Mutating a minibinder against BLOC-1-related complex subunit 7

The target was BLOC-1-related complex subunit 7 from Rhizophagus, possibly a single domain of it: MSGSPGAKRGGIKLSKSSNKHSKEEERPEKENMAIPNILINIATALDRVEAYIDGDTSFNPKNTLNGIRISLTTVRELMQRHAQDAINMQGQLITAHGLLNNTYGQINNLINNMANVRNECLRRAQLLTLAYNNEANEHRRWWQIAQDRQINGQRIALRKQN

The starting design was a 71-residue minibinder: MSPVMSLEVQIEDAALLPRLFVRLQRLVSNISDPDDEEIKELIRELISIVGRNYIRMLEMIKREKELEEKS

Folding the sequences together gives this model.
Amino acid sequence: MSGSPGAKRGGIKLSKSSNKHSKEEERPEKENMAIPNILINIATALDRVEAYIDGDTSFNPKNTLNGIRISLTTVRELMQRHAQDAINMQGQLITAHGLLNNTYGQINNLINNMANVRNECLRRAQLLTLAYNNEANEHRRWWQIAQDRQINGQRIALRKQN
Amino acid sequence: MSPVMSLEVQIEDAALLPRLFVRLQRLVSNISDPDDEEIKELIRELISIVGRNYIRMLEMIKREKELEEKS
């Protein structure tokens, strides 16, 4: 993943919800921020509320508390999205396992078929070897018979001349 | 794969909510000024929200652990 080329602005703007003009609305839009970052921002905002309780009355903590409420709503919505994504991913995994099992079955059938072809090739090689050896033995016998006939023919011809 | 947080990261993230819960409870206990009762009630509401979010996060972590064990 870290080797992806095309580090481009397009992907960023998709997660940023069409730029910043939606910040002017009375309700904040959901952002694709990581939940821990939102929680850290809540903790920082809470530091300001703690300062108010400790005596710093330079601001109205109600606005800060309402911002924290909105941020917690965003966390809830992101968790709901992550839960739905996990369900969807589980469905995809189940489907992939089914396809993998089917593929394993197909591979095993191919392996068995290849073994059968290999065994037939070995059987044919054995038969060809036996046929070659038998042919070579018959050829040797033929040469012996031919040599014997040639010698005997010469002996017979010598006897008849006389 | 990459989009799914590791179990260790999810456990660390889940711990942030109990810390907020405790901080909010301490704030409520430290507010004694009657003029701040509305602020106190807002913080009590946030405690409830944090509690519910924490339960959801634990359910999410449990689901992810179950998925890892099946794979």
């Amino acid at each position: 993943m870290s080797g992806s080329p095309g580090a481009k602005r397009g992907g960023i703007k998709l997660s940023k919800s069409s730029n910043k003009h939606s910040k002017e609305e009375e309700r904040p839009e959901k952002e694709n921020m990581a939940i821990p970052n939102i929680l850290i921002n809540i903790a920082t905002a809470l530091d300001r509320v703690e300062a108010y309780i400790d005596g710093d009355t330079s601001f109205n903590p109600k606005n800060t508390l309402n911002g924290i409420r909105i941020s917690l709503t965003t966390v809830r919505e992101l968790m709901q999205r992550h839960a739905q994504d996990a369900i969807n991913m589980q469905g995809q995994l189940i489907t992939a396992h089914g396809l993998l099992n089917n593929t394993y079955g197909q591979i095993n059938n191919l392996i068995n078929n290849m073994a059968n072809v290999r065994n037939e090739c070995l059987r044919r090689a054995q038969l060809l070897t036996l046929a070659y050896n038998n042919e070579a033995n018959e050829h040797r016998r033929w040469w012996q018979i031919a040599q014997d006939r040639q010698i005997n023919g010469q002996r017979i011809a010598l006897r008849k001349q006389n | 794969m990459s989009p799914v947080m590791s179990l260790e990261v999810q456990i660390e993230d889940a711990a942030l909510l109990p810390r907020l819960f405790v901080r909010l409870q301490r704030l409520v206990s430290n507010i004694s000024d009657p003029d701040d009762e509305e602020i106190k009630e807002l913080i009590r509401e946030l405690i409830s929200i944090v509690g519910r979010n924490y339960i959801r996060m634990l359910e999410m972590i449990k689901r992810e652990k179950e998925l890892e064990e099946k794979s």

The site was helical, with nonpolar residues such as L39, L46, L65 and L72 lying among charged ones. The binder's first helix ran along the target from P36 to I53, where binder R23 formed salt bridges with D47 and E50. Its second helix covered the stretch from P61 to I87.

Every structure and every effect on binding described here came from computation, with nothing measured in an experiment. Each variant was built on and compared with the template, the best design up to that point.

The first variant was L16Q+L46M. Binder L16, in the first helix, lay against target P36 and L39, while binder L46, in the second, met target I68 and R69. The pair scored far below the template, and no reliable binding arrangement emerged. A polar amide on a nonpolar patch or a longer, more flexible methionine could each have been responsible.

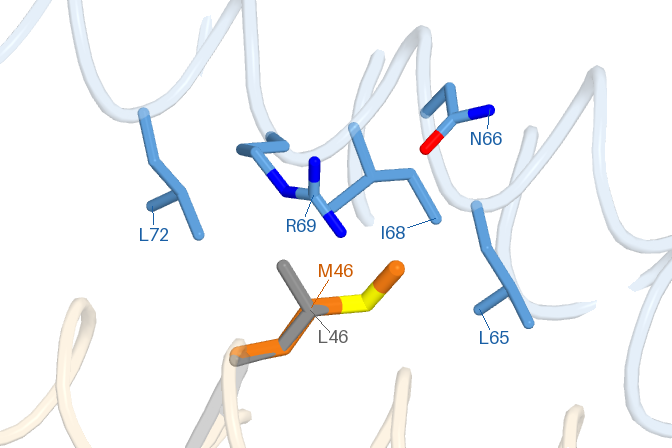
L46M laid onto the template's pose near target L65, I68, R69 and L72, with the old side chain gray, the new one orange and target residues blue. These views use one predicted model apiece and draw its polar contacts as dashes; the text follows the consensus of the predictions, so the two can differ.

L27F+D36L altered a first-helix leucine touching target L46, E50 and I53, and a loop aspartate hydrogen-bonded to target Y52. It underperformed in silico. The binder shifted, placing F27 against target V49 and L65 and L36 against K62 and L65, while binder I39 left Y52 for L65. The new nonpolar contacts apparently did not make up for the original fit and the hydrogen bond.

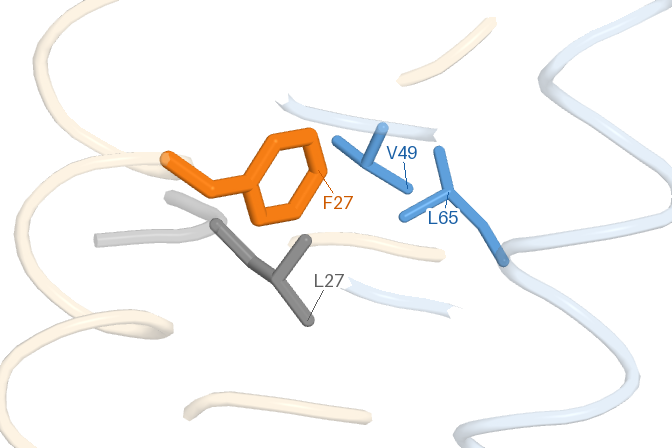
L27F with target V49 and L65, the old binder laid onto the new pose.

I43V+R63F changed two second-helix residues, which rested on target L65 and I87 respectively. This variant outperformed the starting design in silico and became the template. Both positions kept their partners. An aromatic ring may have suited the nonpolar I87 better than a charged arginine did, but neither mutation was tested alone.

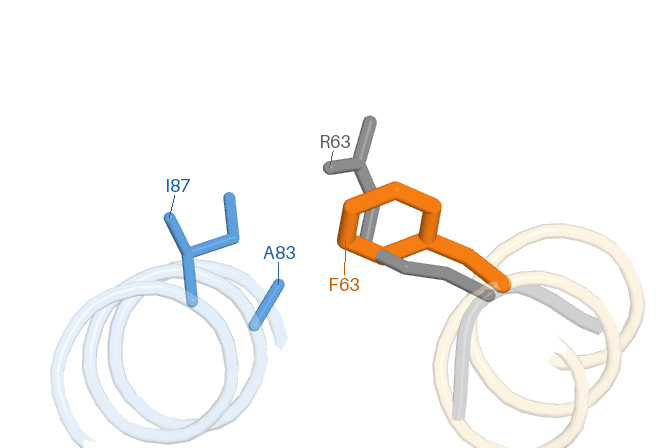
R63F with target A83 and I87, the old binder laid onto the new pose.

In L46R+L67A, both replaced leucines belonged to the second helix, with L46 now touching target L65, I68 and R69, and L67 touching A86 and Q90. The predicted loss was large, and the binder could not be placed with confidence. Arginine would have brought positive charge into a largely nonpolar patch beside target R69, though the shortened side chain at 67 may also have contributed.

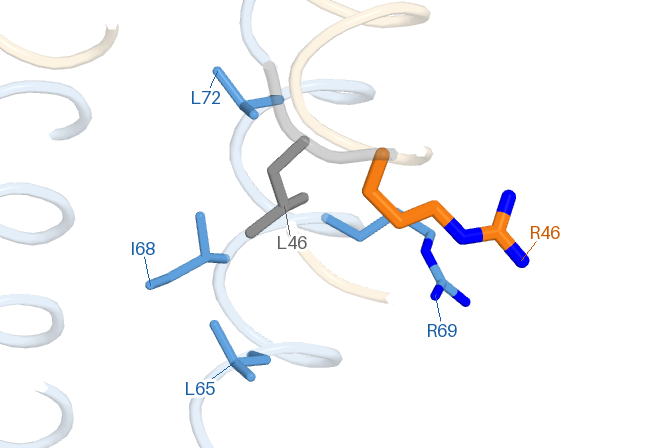
L46R laid onto the template's pose among target L65, I68, R69 and L72.

L46Y changed only the binder leucine facing target L65, I68 and R69. It scored far below the template and gave no trustworthy pose. This position alone could therefore disrupt the modelled complex, perhaps because a rigid ring with a hydroxyl fitted poorly where leucine had been.

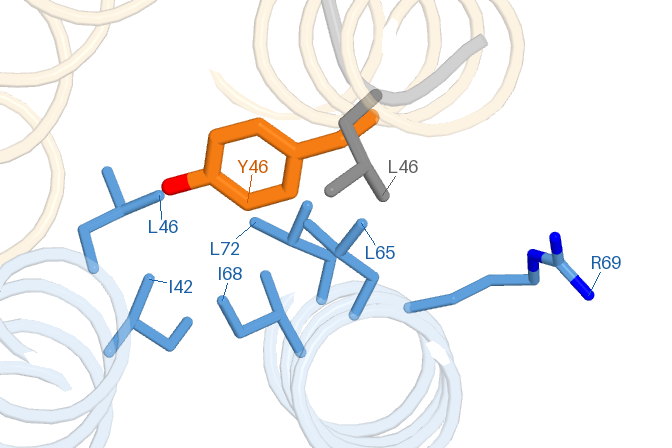
L46Y laid onto the template's pose, with target residues including L65, I68, R69 and L72.

S6Y+E38Q combined a loop serine that had no stable partner with a second-helix glutamate salt-bridged to target K62. Predicted binding was essentially unchanged. Y6 only grazed target H82 and M89, and Q38 stayed against K62 through a hydrogen bond, suggesting that a neutral polar group could stand in for the charge. The template was retained.

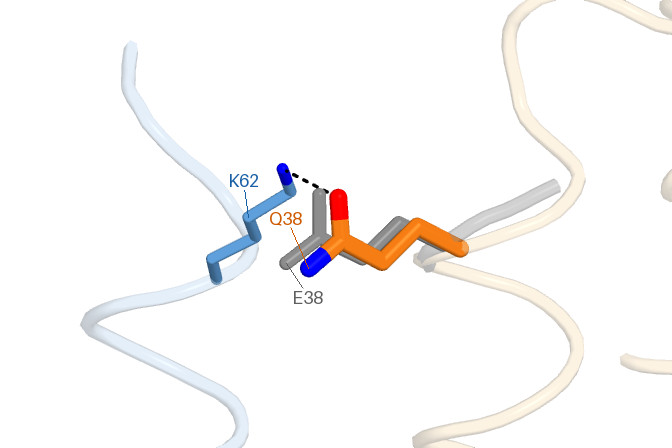
E38Q beside target K62.

L46W put tryptophan in place of the binder leucine nestled against target L65, I68 and R69. The mutation was expected to reduce affinity. The binder adopted a different pose, with W46 against target L39, L72 and V75 and hydrogen-bonded to the L72 backbone. The ring probably could not be housed in the original arrangement, although size was not the whole story, since the smaller tyrosine had fared worse.

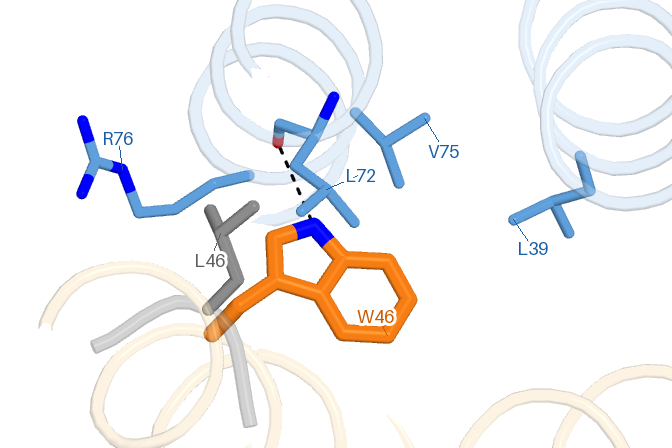
L46W with target L39, L72, V75 and R76, the old binder laid onto the new pose.

E45Q removed the charge from a second-helix glutamate paired with target R69. It scored level with the template and was not kept. Glutamine made only marginal contact with R69, so the salt bridge seemed to contribute little.

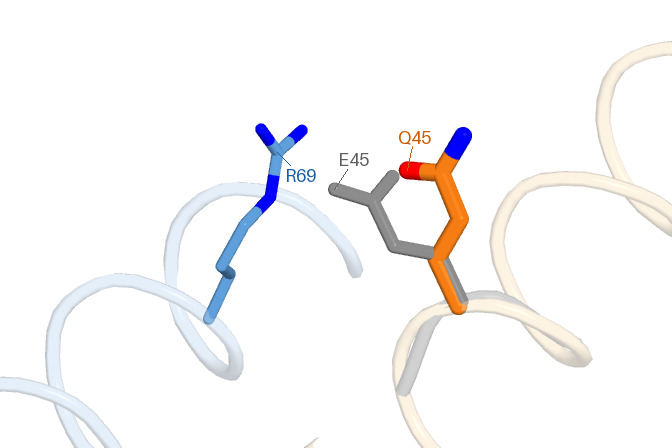
E45Q near target R69, the old binder laid onto the new pose.

L27R+L46V replaced one leucine in each helix, L27 against target V49, E50 and I53, and L46 against L65, I68 and R69. The variant underperformed by a wide margin in silico, leaving its placement unresolved. Arginine might have paired with target E50, but it also faced two nonpolar residues, and the shorter valine may have left a gap. Their effects could not be separated.

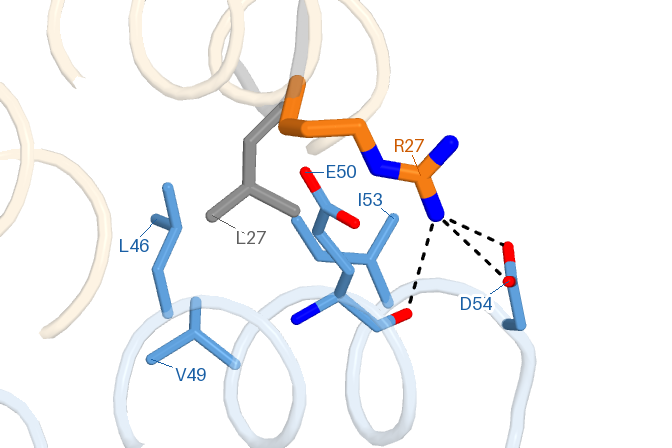
L27R with target residues including V49, E50 and I53.

F63L+L67M lay near the end of the second helix, where F63 touched target I87 and L67 touched A86 and Q90. There was no clear predicted gain or loss, and the template stayed. L63 had no lasting contact, whereas M67 reached target A86, I87 and Q90 and made a backbone hydrogen bond to Q90. Methionine may have compensated for the missing ring.

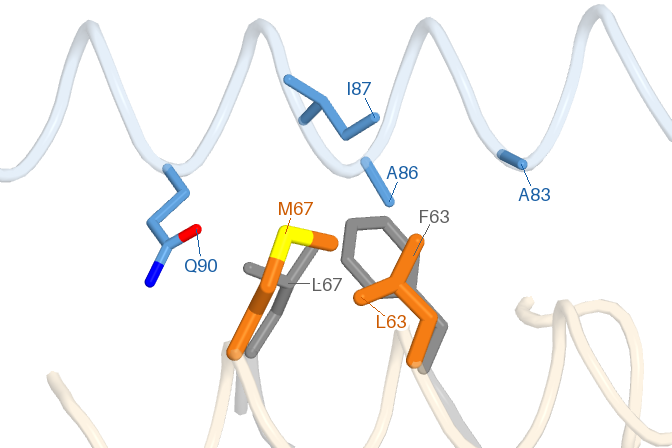
F63L+L67M with target A83, A86, I87 and Q90.

D13E+E64A lengthened a first-helix aspartate resting on target P36 and trimmed a second-helix glutamate that brushed H82 and A86. The pair scored about the same as the template and was set aside. E13 kept both the charge and the P36 contact, A64 had no stable partner, and binder I49 picked up target R69. Little of importance seemed to have been disturbed.

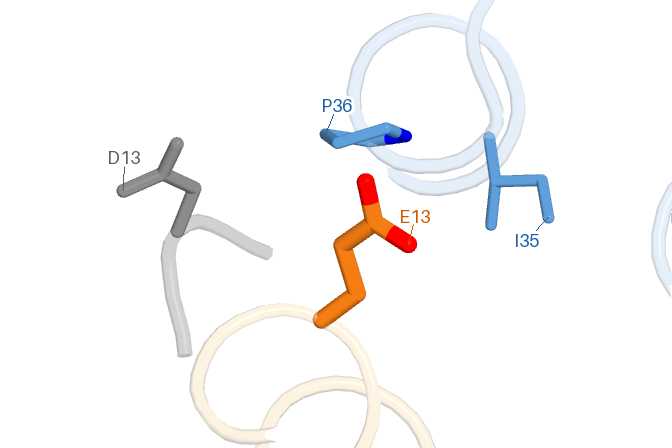
D13E with target I35 and P36, the old binder laid onto the new pose.

M57S put a small polar side chain in place of a second-helix methionine lying on target M79. It produced a predicted gain and became the new template. Serine hardly reached M79, but the binder shifted so that V4, in its N-terminal loop, met target D85, A86 and M89. Binder L27 lost contact with target V49, and binder N53 with M79. Removing bulk may have let the binder settle into a better overall fit.

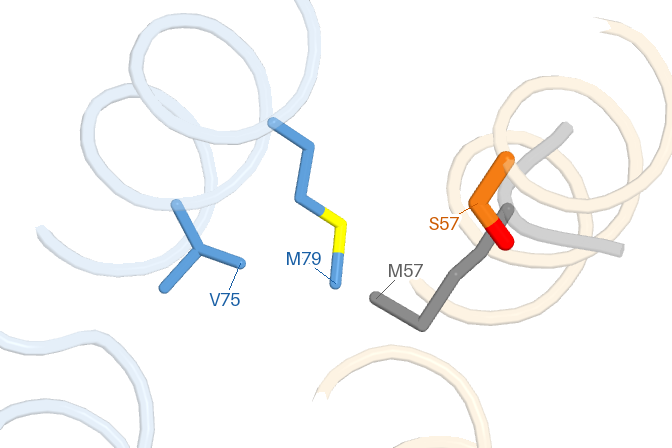
M57S with target V75 and M79.

D13Q neutralized the first-helix aspartate, which now touched target I35 and P36. It scored below the template. Q13 kept both partners and binder L27 regained target V49, but binder V4 lost D85 and M89, and binder Q10 lost H82. Since glutamate had been tolerated in an earlier pair, negative charge here may have helped position the N-terminal region, though no salt bridge explained it.

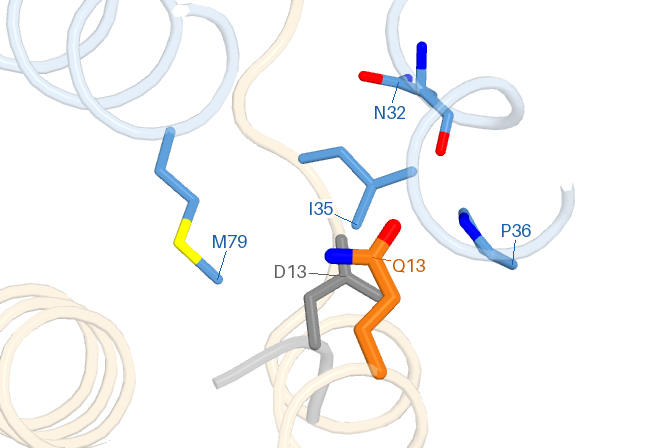
D13Q with target N32, I35, P36 and M79.

M1P+V9T changed the binder's first residue and a first-helix valine, neither in steady contact with the target. The result was neutral in silico, and neither mutation was kept. Both new residues also stayed clear of the interface.

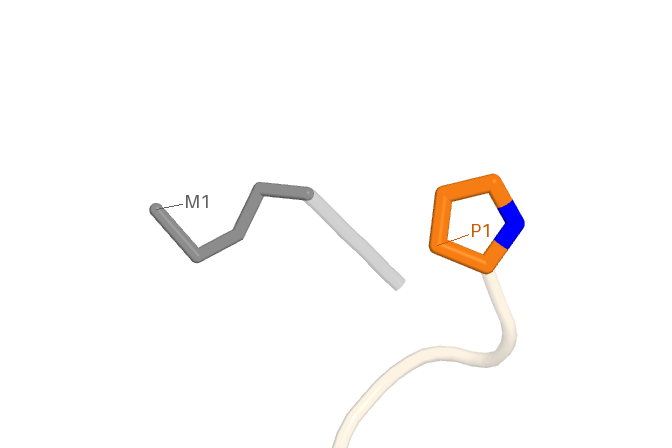
M1P, with the old binder laid onto the new pose and no target residue close enough to draw.

L20Y+V50D replaced a first-helix leucine touching target I42 and a second-helix valine touching L72. It brought a predicted loss. Y20 contacted target L39, I42, A43 and L46 and hydrogen-bonded to the backbone of L39 and A43, while D50 barely reached L72. The binder shifted, and although L27 regained target V49, V4 lost D85, A86 and M89. The bulkier ring, the charge beside a leucine, or both may have outweighed the added contacts.

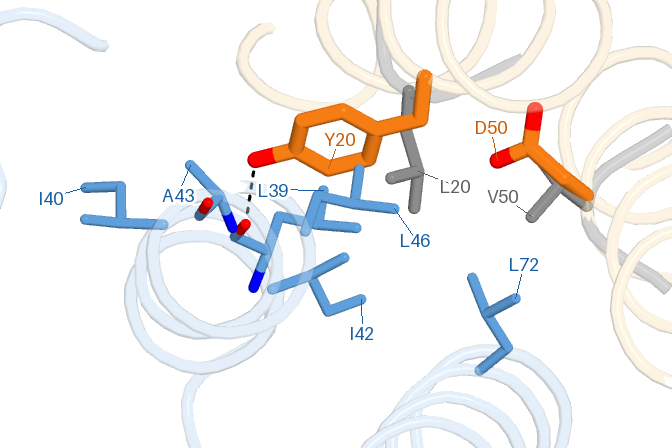
L20Y+V50D with target residues including L39, I42, A43 and L72, the old binder laid onto the new pose.

L42M exchanged a second-helix leucine lying against target K62 and L65. Expected affinity hardly moved, so the template was unchanged. Methionine, similarly nonpolar, held both contacts. The salt bridge between binder E45 and target R69 disappeared, again suggesting that it was dispensable.

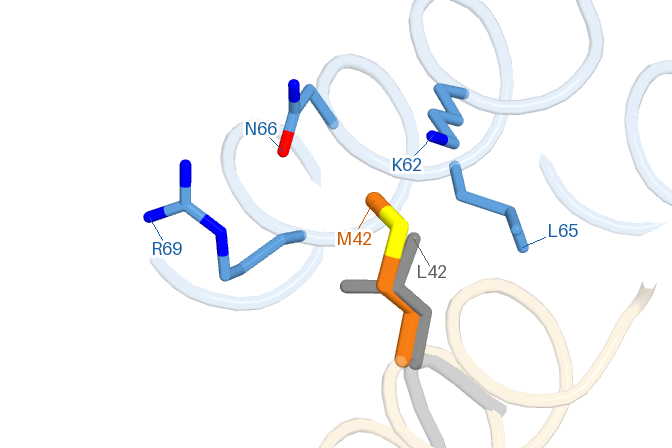
L42M with target K62, L65, N66 and R69.

V9T+I49M paired the noncontacting first-helix valine with a second-helix isoleucine touching target R69 and L72. The variant scored on a par with the template and was not adopted. T9 remained unengaged and M49 kept both partners, so this spot appeared to accept either nonpolar shape.

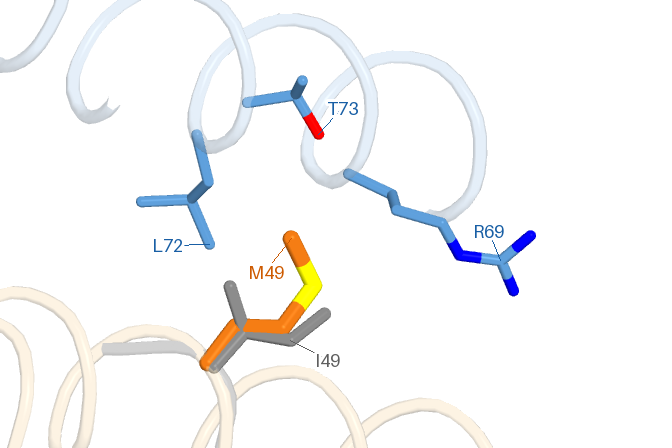
I49M with target R69, L72 and T73.

K70M replaced a lysine at the end of the second helix that had no stable target partner. It made no appreciable difference in silico and was dropped. Methionine found no partner either.

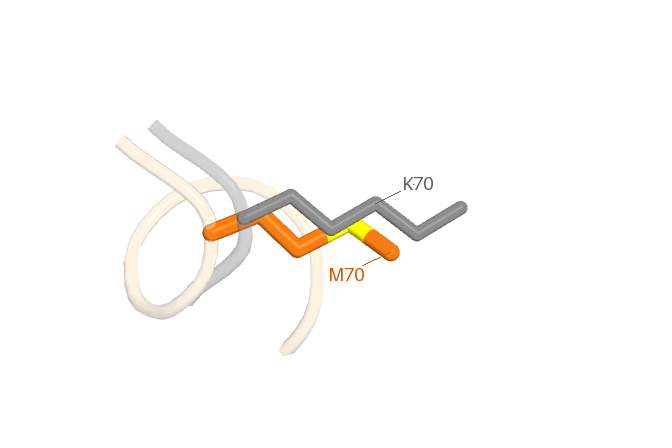
K70M, with no target residue close enough to draw.

M1P was tested alone, at the binder's unengaged N-terminus. Predicted binding again matched the template, with proline making no steady contact.

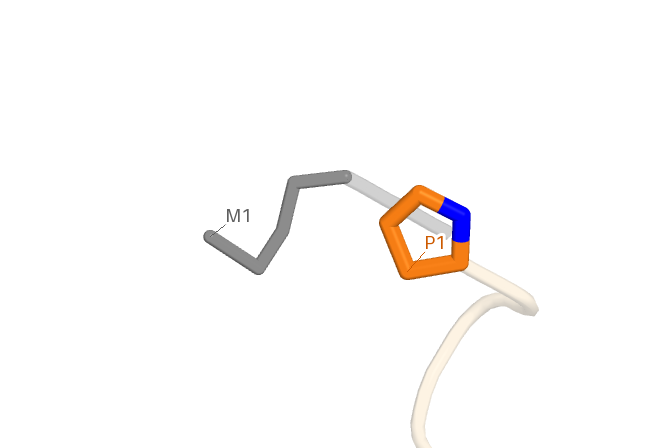
M1P alone, with the old binder laid onto the new pose and no target residue close enough to draw.

The best design carried I43V+R63F+M57S and scored far above the starting design, with a confidently predicted interface: MSPVMSLEVQIEDAALLPRLFVRLQRLVSNISDPDDEEIKELVRELISIVGRNYIRSLEMIKFEKELEEKS

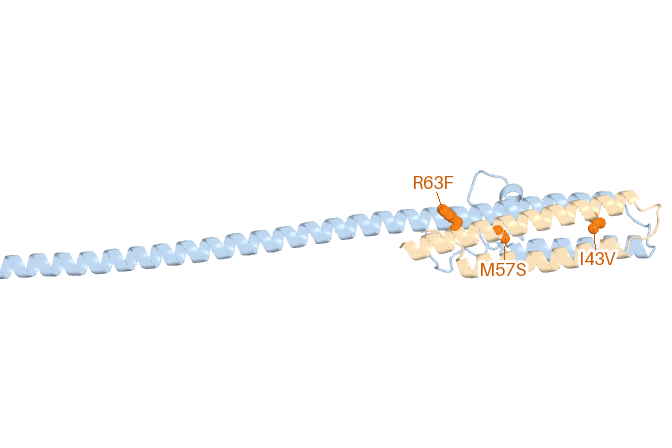
The whole final complex, with the target pale blue, the binder pale orange and the side chains that differ from the start as orange spheres.

Against this target, the predictions favored a core of medium-sized aliphatic side chains. The clearest requirement was leucine at binder position 46, against target I68, R69 and L72, as every variant that replaced it scored lower. Binder L16, L20, L27 and V50 also appeared worth keeping, although they were changed only in pairs. Positions 42 and 49 accepted methionine, and V43 and F63 served well together against target L65 and I87.

Around that core, the predictions favored serine over methionine at 57, an acidic residue at 13, and a pose that brought binder V4 onto target D85, A86 and M89. The charges at binder 38 and 45 seemed optional, while the salt bridges of R23 persisted but were never tested. The changes to avoid were aromatic rings at 46, loss of the charge at 13 and, less certainly, bulky or polar replacements elsewhere in the core. Mutating residues away from the interface offered no predicted benefit.